# Tuning an antibody against RNA polymerase subunit omega

The target was DNA-directed RNA polymerase subunit omega from Campylobacterales: MERLEERISRALKQVDNDRYVLAIAVGQRADELSKGAKPLLSQNTQKMKYTDIAIDEIASGLLKINGFTDKK

The starting binder was an antibody Fv: VH: QVQLVQSGAEVKKPGSSVKVSCKASGGTFSKFVFSWVRQAPGQGLEYLGWIRVISDLTKYNEKFKGRVTITADKSTSTAYMELSSLRSEDTAVYYCARGERLRPHIYYPFEYWGQGTMVTVSS VL: DVVMTQSPLSLPVTLGQPASISCRSSQSLESQLSIGDLYWFQQRPGQSPRRLIYKISELDSGVPDRFSGSGSGTDFTLKISRVEAEDVGVYYCMQDLFSPYTFGQGTKLEIK

Co-folded model of the target and the binder:
């Protein structure tokens, strides 16, 4: 099982090690998941926290981070 | 002036490999993200994968299951795509395309395209 | 994979008349993380594809303003207000929100 530190390191590579961009992306994706968005991971996510799902999705390059939307 | 020049057409036998080059001029090579796409005769476009030059990070279409390898050489400003274990259904024109990633969260792919490289796989 | 479905697949048009091409995605392209992950490409006969529109509706440099893009969610449209002879070719939509990037099947525009 991969440690959280290693998962975050892989996620950071997706955003050129920009911790601010990563933090926003994780928060926004976790919010989407909490509102019913479908997880993109192939594994069962029933027992995973939304932030852990978001970190793994970003670390695996499953969705694009680009220009952050306005929420209204 | 931005330009992507690809290597010439290739005829290959089943089971062999092909490596297509894409030489870039104009812009800042380290900021480029190269994408590779193919088009079988009379068919649509199919995505293969990308490479970010600055970090050598790659992402591949899992359909190809490790048959595709994408690399970049900063010293020659050239990206490469290698497709192994060739089959007749891999016969296609292979395109490179690129965009610039100025910031980690600002990138729009396929701004500029190469001329295409025909790869024919036949016995 | 996200499936991108174009309609129509063949589009014969009289010169000077409008044309409209639909693109539907198998899942929503709305995201808090990414803006406007829908693109349109033109491939003229014998040529490489050319990006026409990015961010759903933004025209690339050098693209005539008779082209326009619109849409949201799962439904997107490319319009040409008045078709010219140079517009002959195949048009593709593409999404890049989800990996892998996926293209529509293409719409062949012809002058009748």
């Amino acid at each position: 099982m991969e440690r959280l530190e290693e998962r975050i390191s892989r996620a950071l590579k997706q955003v050129d090690n920009d911790r601010y961009v990563l933090a926003i992306a994780v928060g926004q994706r976790a919010d989407e998941l909490s509102k019913g968005a479908k997880p993109l991971l192939s594994q069962n996510t029933q027992k995973m926290k939304y932030t852990d799902i978001a970190i793994d999705e970003i670390a695996s390059g499953l969705l694009k981070i680009n220009g952050f939307t306005d929420k209204k | 002036q931005v330009q992507l020049v690809q290597s010439g057409a290739e005829v290959k036998k089943p089971g062999s490999s092909v490596k297509v080059s894409c030489k870039a001029s104009g812009g800042t090579f380290s900021k480029f993200v190269f994408s590779w796409v193919r088009q079988a005769p009379g068919q649509g476009l199919e995505y293969l994968g990308w490479i970010r030059v600055i970090s050598d990070l790659t992402k591949y279409n899992e359909k190809f299951k490790g048959r595709v390898t994408i690399t970049a050489d900063k010293s020659t400003s050239t990206a490469y795509m290698e497709l192994s274990s060739l089959r007749s259904e891999d016969t296609a024109v292979y395109y490179c395309a690129r965009g610039e990633r100025l910031r980690p969260h600002i990138y729009y792919p396929f701004e500029y395209w190469g001329q295409g490289t025909m790869v024919t796989v036949s016995s | 994979d996200v499936v991108m479905t174009q309609s129509p697949l063949s589009l014969p048009v009289t010169l000077g008349q409008p044309a409209s091409i639909s693109c539907r995605s198998s899942q929503s392209l709305e995201s808090q993380l990414s803006i406007g992950d829908l693109y349109w490409f033109q491939q003229r006969p014998g040529q490489s594809p050319r990006r026409l529109i990015y961010k759903i509706s933004e025209l690339d440099s050098g693209v005539p303003d008779r082209f326009s893009g619109s849409g949201s969610g799962t439904d997107f449209t490319l319009k040409i207000s008045r078709v010219e002879a140079e517009d002959v070719g195949v048009y593709y939509c593409m999404q890049d929100l989800f990996s892998p990037y996926t293209f529509g099947q293409g719409t062949k525009l012809e002058i009748k």

The site combined helical residues, including V21, A25, Q28, R29 and E32, with the acidic loop residues D16 and D18 and a loop running through L62 to T69. Target residues carry no prefix, while H: and L: mark the antibody's heavy and light chains, each numbered sequentially. None of these antibodies was made or tested; all structures and binding effects were predicted.

## 1. H:H105F

In CDR-H3, H:H105 lay against V21 and F68 and shared a backbone hydrogen bond with G67. The predicted verdict on phenylalanine was neutral. The new ring kept V21 but exchanged the other partners for I65 and N66, apparently an even trade. The parent sequence, meaning the best so far, advanced only on a gain and so stayed unchanged.

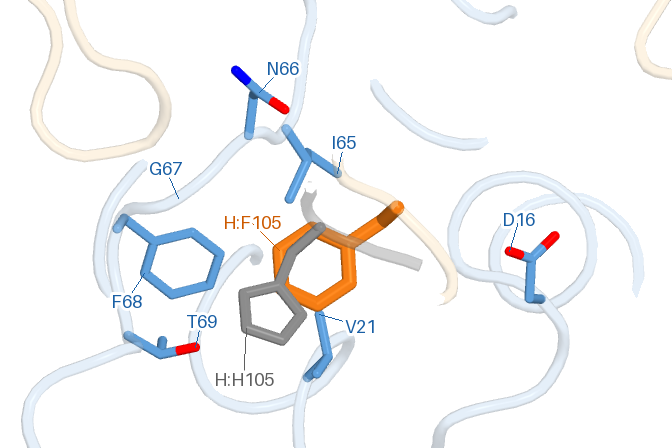
H:H105F near V21, I65, N66 and F68, with the old side chain gray, the new one orange and target residues blue. Here and below, any dashes link polar atoms that lie close in one sampled model; the text follows the consensus of the predictions, so the two can differ.

## 2. L:S34Q

L:S34 in CDR-L1 touched K64 and N66. Glutamine left predicted binding about as it was. It kept N66 and added a backbone hydrogen bond with G67, while L:D37 lost its salt bridge to K64.

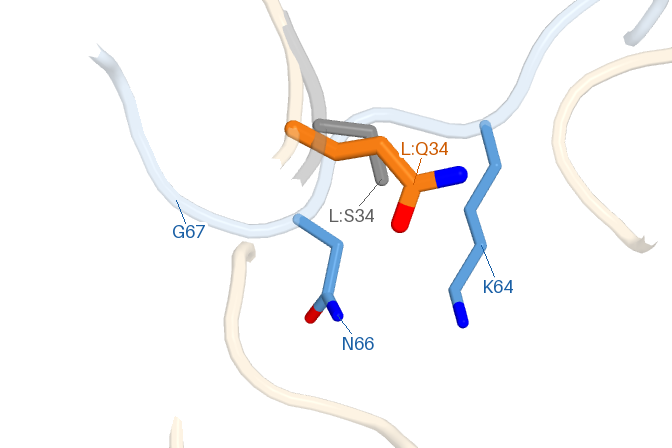
L:S34Q beside K64, N66 and G67.

## 3. L:L97V

L:L97 in CDR-L3 bonded to K64, backbone to backbone. With valine, modelled binding held. So did the hydrogen bond, probably because it needed no particular side chain.

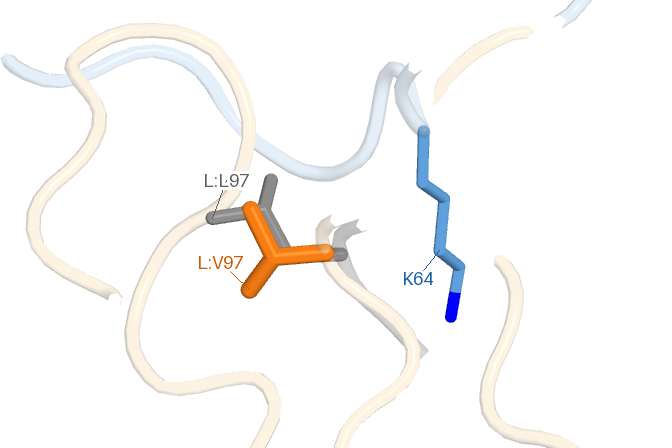
L:L97V beside K64.

## 4. L:L33E

L:L33 in CDR-L1 nestled among A25, Q28, R29 and L63, its backbone bonded to N66. The glutamate substitution sharply reduced predicted affinity. The antibody could not be placed reliably, but the likely cost was burying a charge where a nonpolar side chain had fitted.

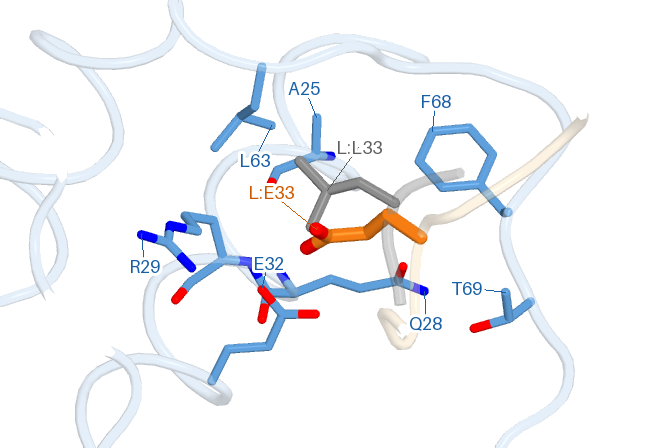
L:L33E overlaid on the parent's pose, among A25, Q28, R29 and L63.

## 5. H:I54V

H:I54 in CDR-H2 had no consistent contact with the target. After the change to valine, computed affinity was on a par with the parent sequence. Valine only grazed D16, suggesting a peripheral position.

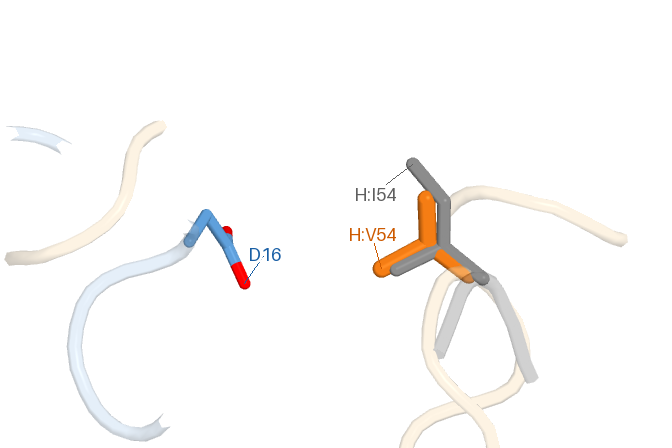
H:I54V near D16.

## 6. H:Y107S

H:Y107 in CDR-H3 made backbone hydrogen bonds to K64 and N66. For serine, the computed verdict was neutral. Both bonds survived and H:P104 gained contact with D18 and V21, so the ring seemed dispensable in this design.

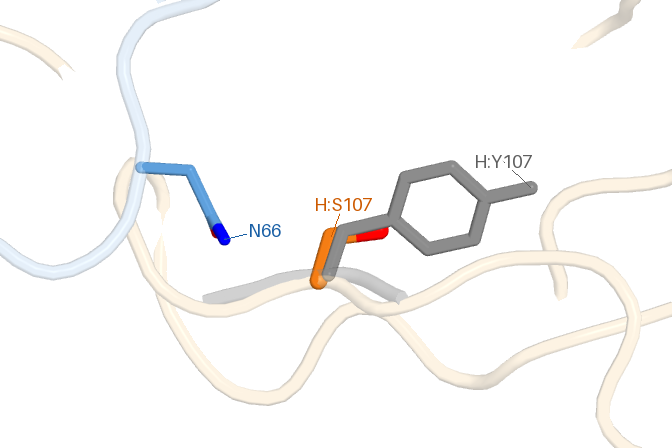
H:Y107S beside N66.

## 7. L:S31E

L:S31 in CDR-L1 brushed E32 and T69. Glutamate here weakened predicted binding. No trustworthy pose emerged to show why, although repulsion from the similarly charged E32 was plausible.

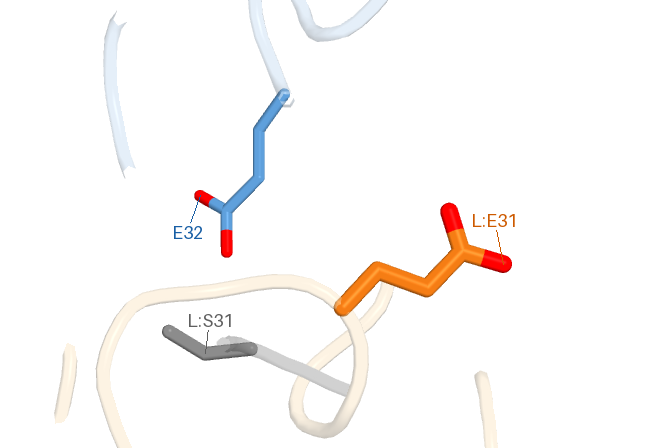
L:S31E near E32.

## 8. L:L33M

This design put methionine in place of the leucine lying against A25, Q28, R29 and L63. Predicted binding held. Methionine kept all but Q28, along with the backbone bond to N66, suggesting that another sizeable nonpolar side chain could fill the space.

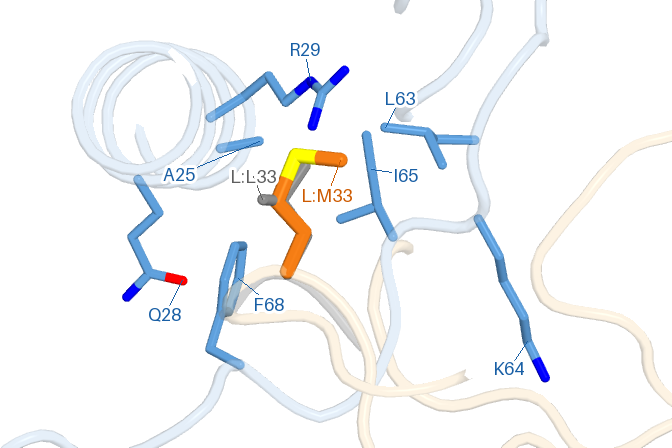
L:L33M among A25, Q28, R29 and L63.

## 9. L:S99V

L:S99 in CDR-L3 rested on L62 and paired with its backbone. The valine substitution was roughly neutral for predicted affinity. Valine made no lasting contact, and contacts elsewhere with Q14, Q28 and K64 slipped. The contacts did not explain why this cost so little.

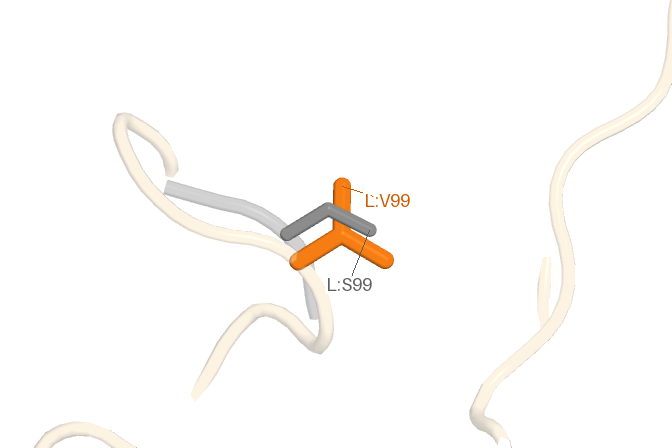
L:S99V with the parent overlaid on the new pose and no target residue near enough to draw.

## 10. L:Q32M

L:Q32 in CDR-L1 lay along Q28 and E32, hydrogen bonding to D31 and, through its backbone, to E32 and T69. With methionine, expected affinity stayed level with the parent sequence. Only the D31 bond disappeared, so packing and backbone bonds probably mattered more than the amide.

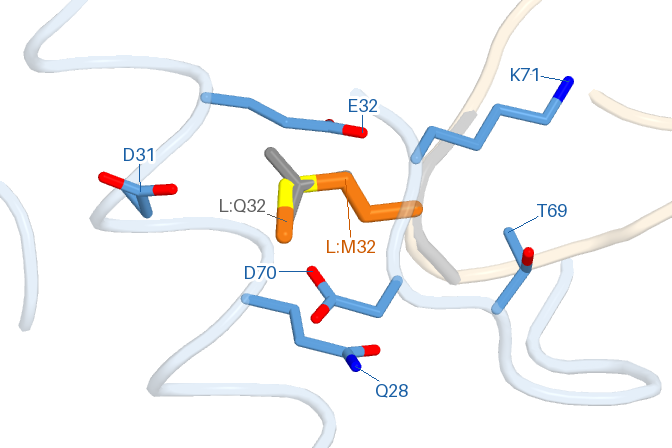
L:Q32M beside Q28, D31, E32 and T69.

## 11. H:P104R/L:S99A

H:P104 in CDR-H3 leaned on V15 and D16, while L:S99 engaged L62. The predicted verdict on the pair was a gain, and this design became the parent sequence.

Alanine preserved the packing and backbone bond with L62, whereas arginine only skimmed D16 and D18. Nearby, H:H105 reached V15, H:I106 traded its hydrogen bond to N66 for packing, and the backbone bond with G67 passed from H:H105 to L:S34. Positive charge near the aspartates may have helped, as may removing proline's rigidity, but neither change was tried alone, so neither could take the credit.

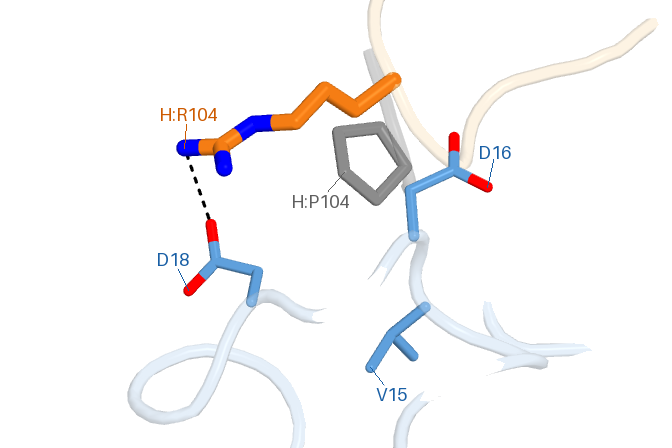
H:P104R near V15, D16 and D18.

## 12. H:R101Y

In the new parent sequence, H:R101 of CDR-H3 made only glancing contact with D16. Tyrosine weakened modelled binding. It hydrogen bonded to D16, but the bonds from H:Y108 to N66 and L:S34 to G67 vanished. Those losses, or the missing positive charge, may have outweighed the new bond.

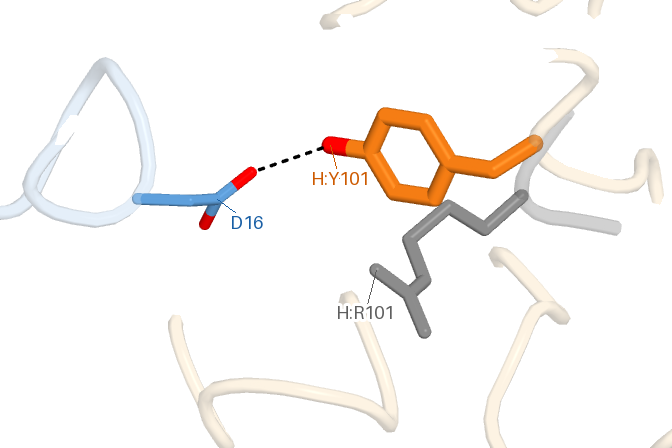
H:R101Y beside D16.

## 13. L:L33G

L:L33 now sat against A25, Q28 and R29, with backbone bonds to N66 and G67. With glycine, predicted binding worsened greatly, and no dependable pose was found. Together with glutamate and methionine, this pointed to a need for nonpolar bulk, though glycine may also have loosened the loop.

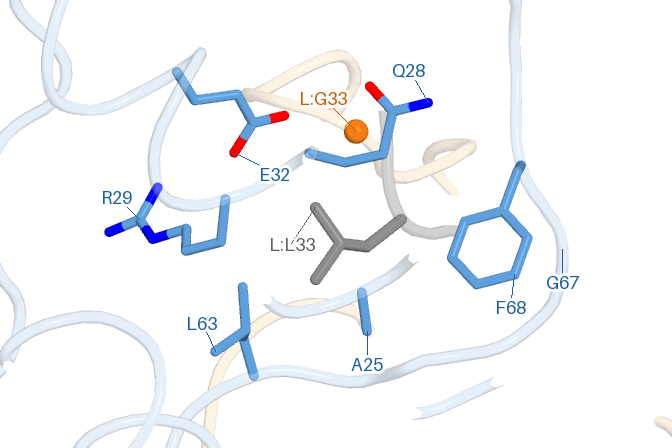
L:L33G overlaid on the parent's pose, among A25, Q28, R29 and L63.

## 14. L:D37S

L:D37 in CDR-L1 touched K64 and formed a salt bridge with it. After the change to serine, the binder showed a gain in predicted affinity and became the parent sequence.

Serine had no persistent target contact. L:S31 gained a hydrogen bond to E32, while L:S34 and L:Y39 lost contact with K64 and H:Y108 lost its bond to N66. These shifts did not readily explain the gain, although L:D96 still paired with K64 and perhaps made a second acid redundant.

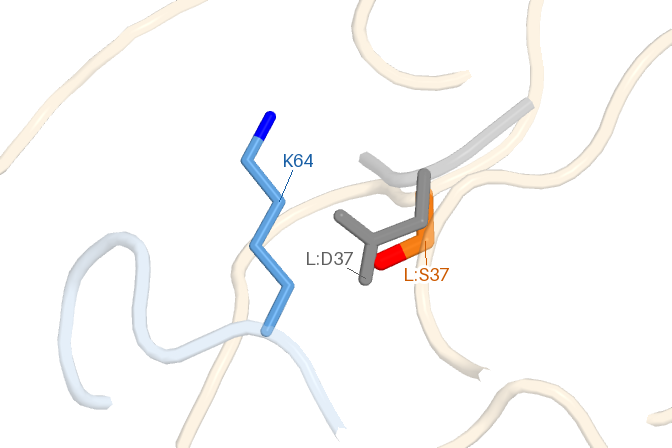
L:D37S near K64.

## 15. H:Y107R

H:Y107 now hydrogen bonded to D16, besides its backbone bonds to K64 and N66. The arginine substitution reduced predicted affinity, even though it kept the backbone bonds and formed a salt bridge with D16. The contacts offered no clear cause. Since serine had been tolerated earlier, excess charge alongside H:R101 and H:R104 seemed likelier than loss of the ring.

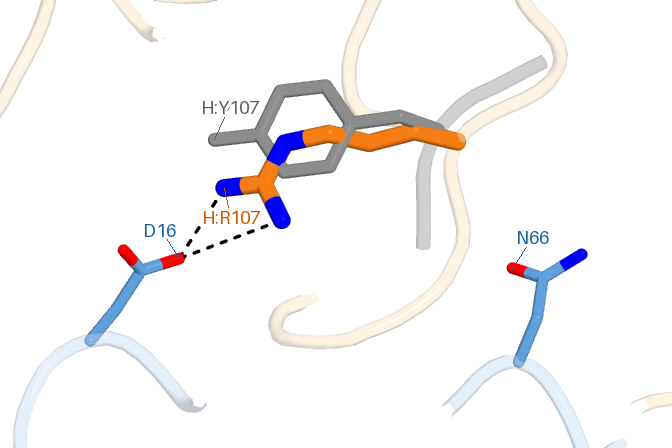
H:Y107R beside D16 and N66.

## The final design and what the target wants

The best design carried H:P104R/L:D37S/L:S99A: VH: QVQLVQSGAEVKKPGSSVKVSCKASGGTFSKFVFSWVRQAPGQGLEYLGWIRVISDLTKYNEKFKGRVTITADKSTSTAYMELSSLRSEDTAVYYCARGERLRRHIYYPFEYWGQGTMVTVSS VL: DVVMTQSPLSLPVTLGQPASISCRSSQSLESQLSIGSLYWFQQRPGQSPRRLIYKISELDSGVPDRFSGSGSGTDFTLKISRVEAEDVGVYYCMQDLFAPYTFGQGTKLEIK

Its predicted binding was far better than that of the starting antibody, and its interface was modelled with moderate confidence.

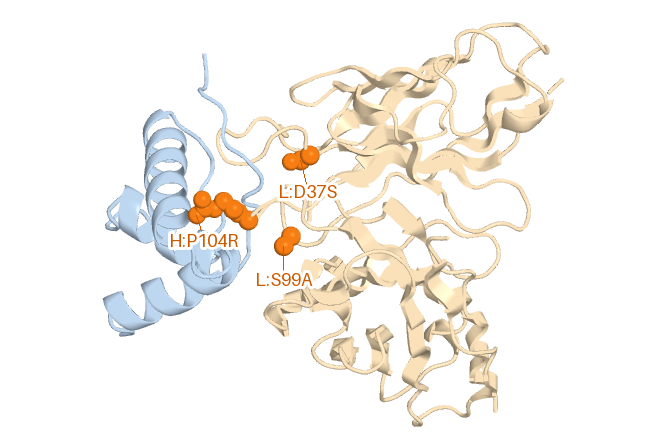
The final complex, with the target pale blue, the binder pale orange and the changed side chains as orange spheres.

The predictions most clearly favored a sizeable nonpolar side chain, leucine or methionine, at L:33, against A25, R29 and L63. Backbone hydrogen bonds from L:32 to L:35, L:97, L:99 and H:107 held the target's L62 to T69 loop, and several of these positions accepted other side chains. Either histidine or phenylalanine served at H:105, against V21.

Around D16 and D18, the favored design carried arginines at H:52, H:101 and H:104, the last introduced together with a small alanine at L:99. At K64 it kept the aspartate at L:96, with serine preferred at L:37.

The predictions argued against glutamate or glycine at L:33, glutamate at L:31 near E32, tyrosine at H:101 and a further arginine at H:107.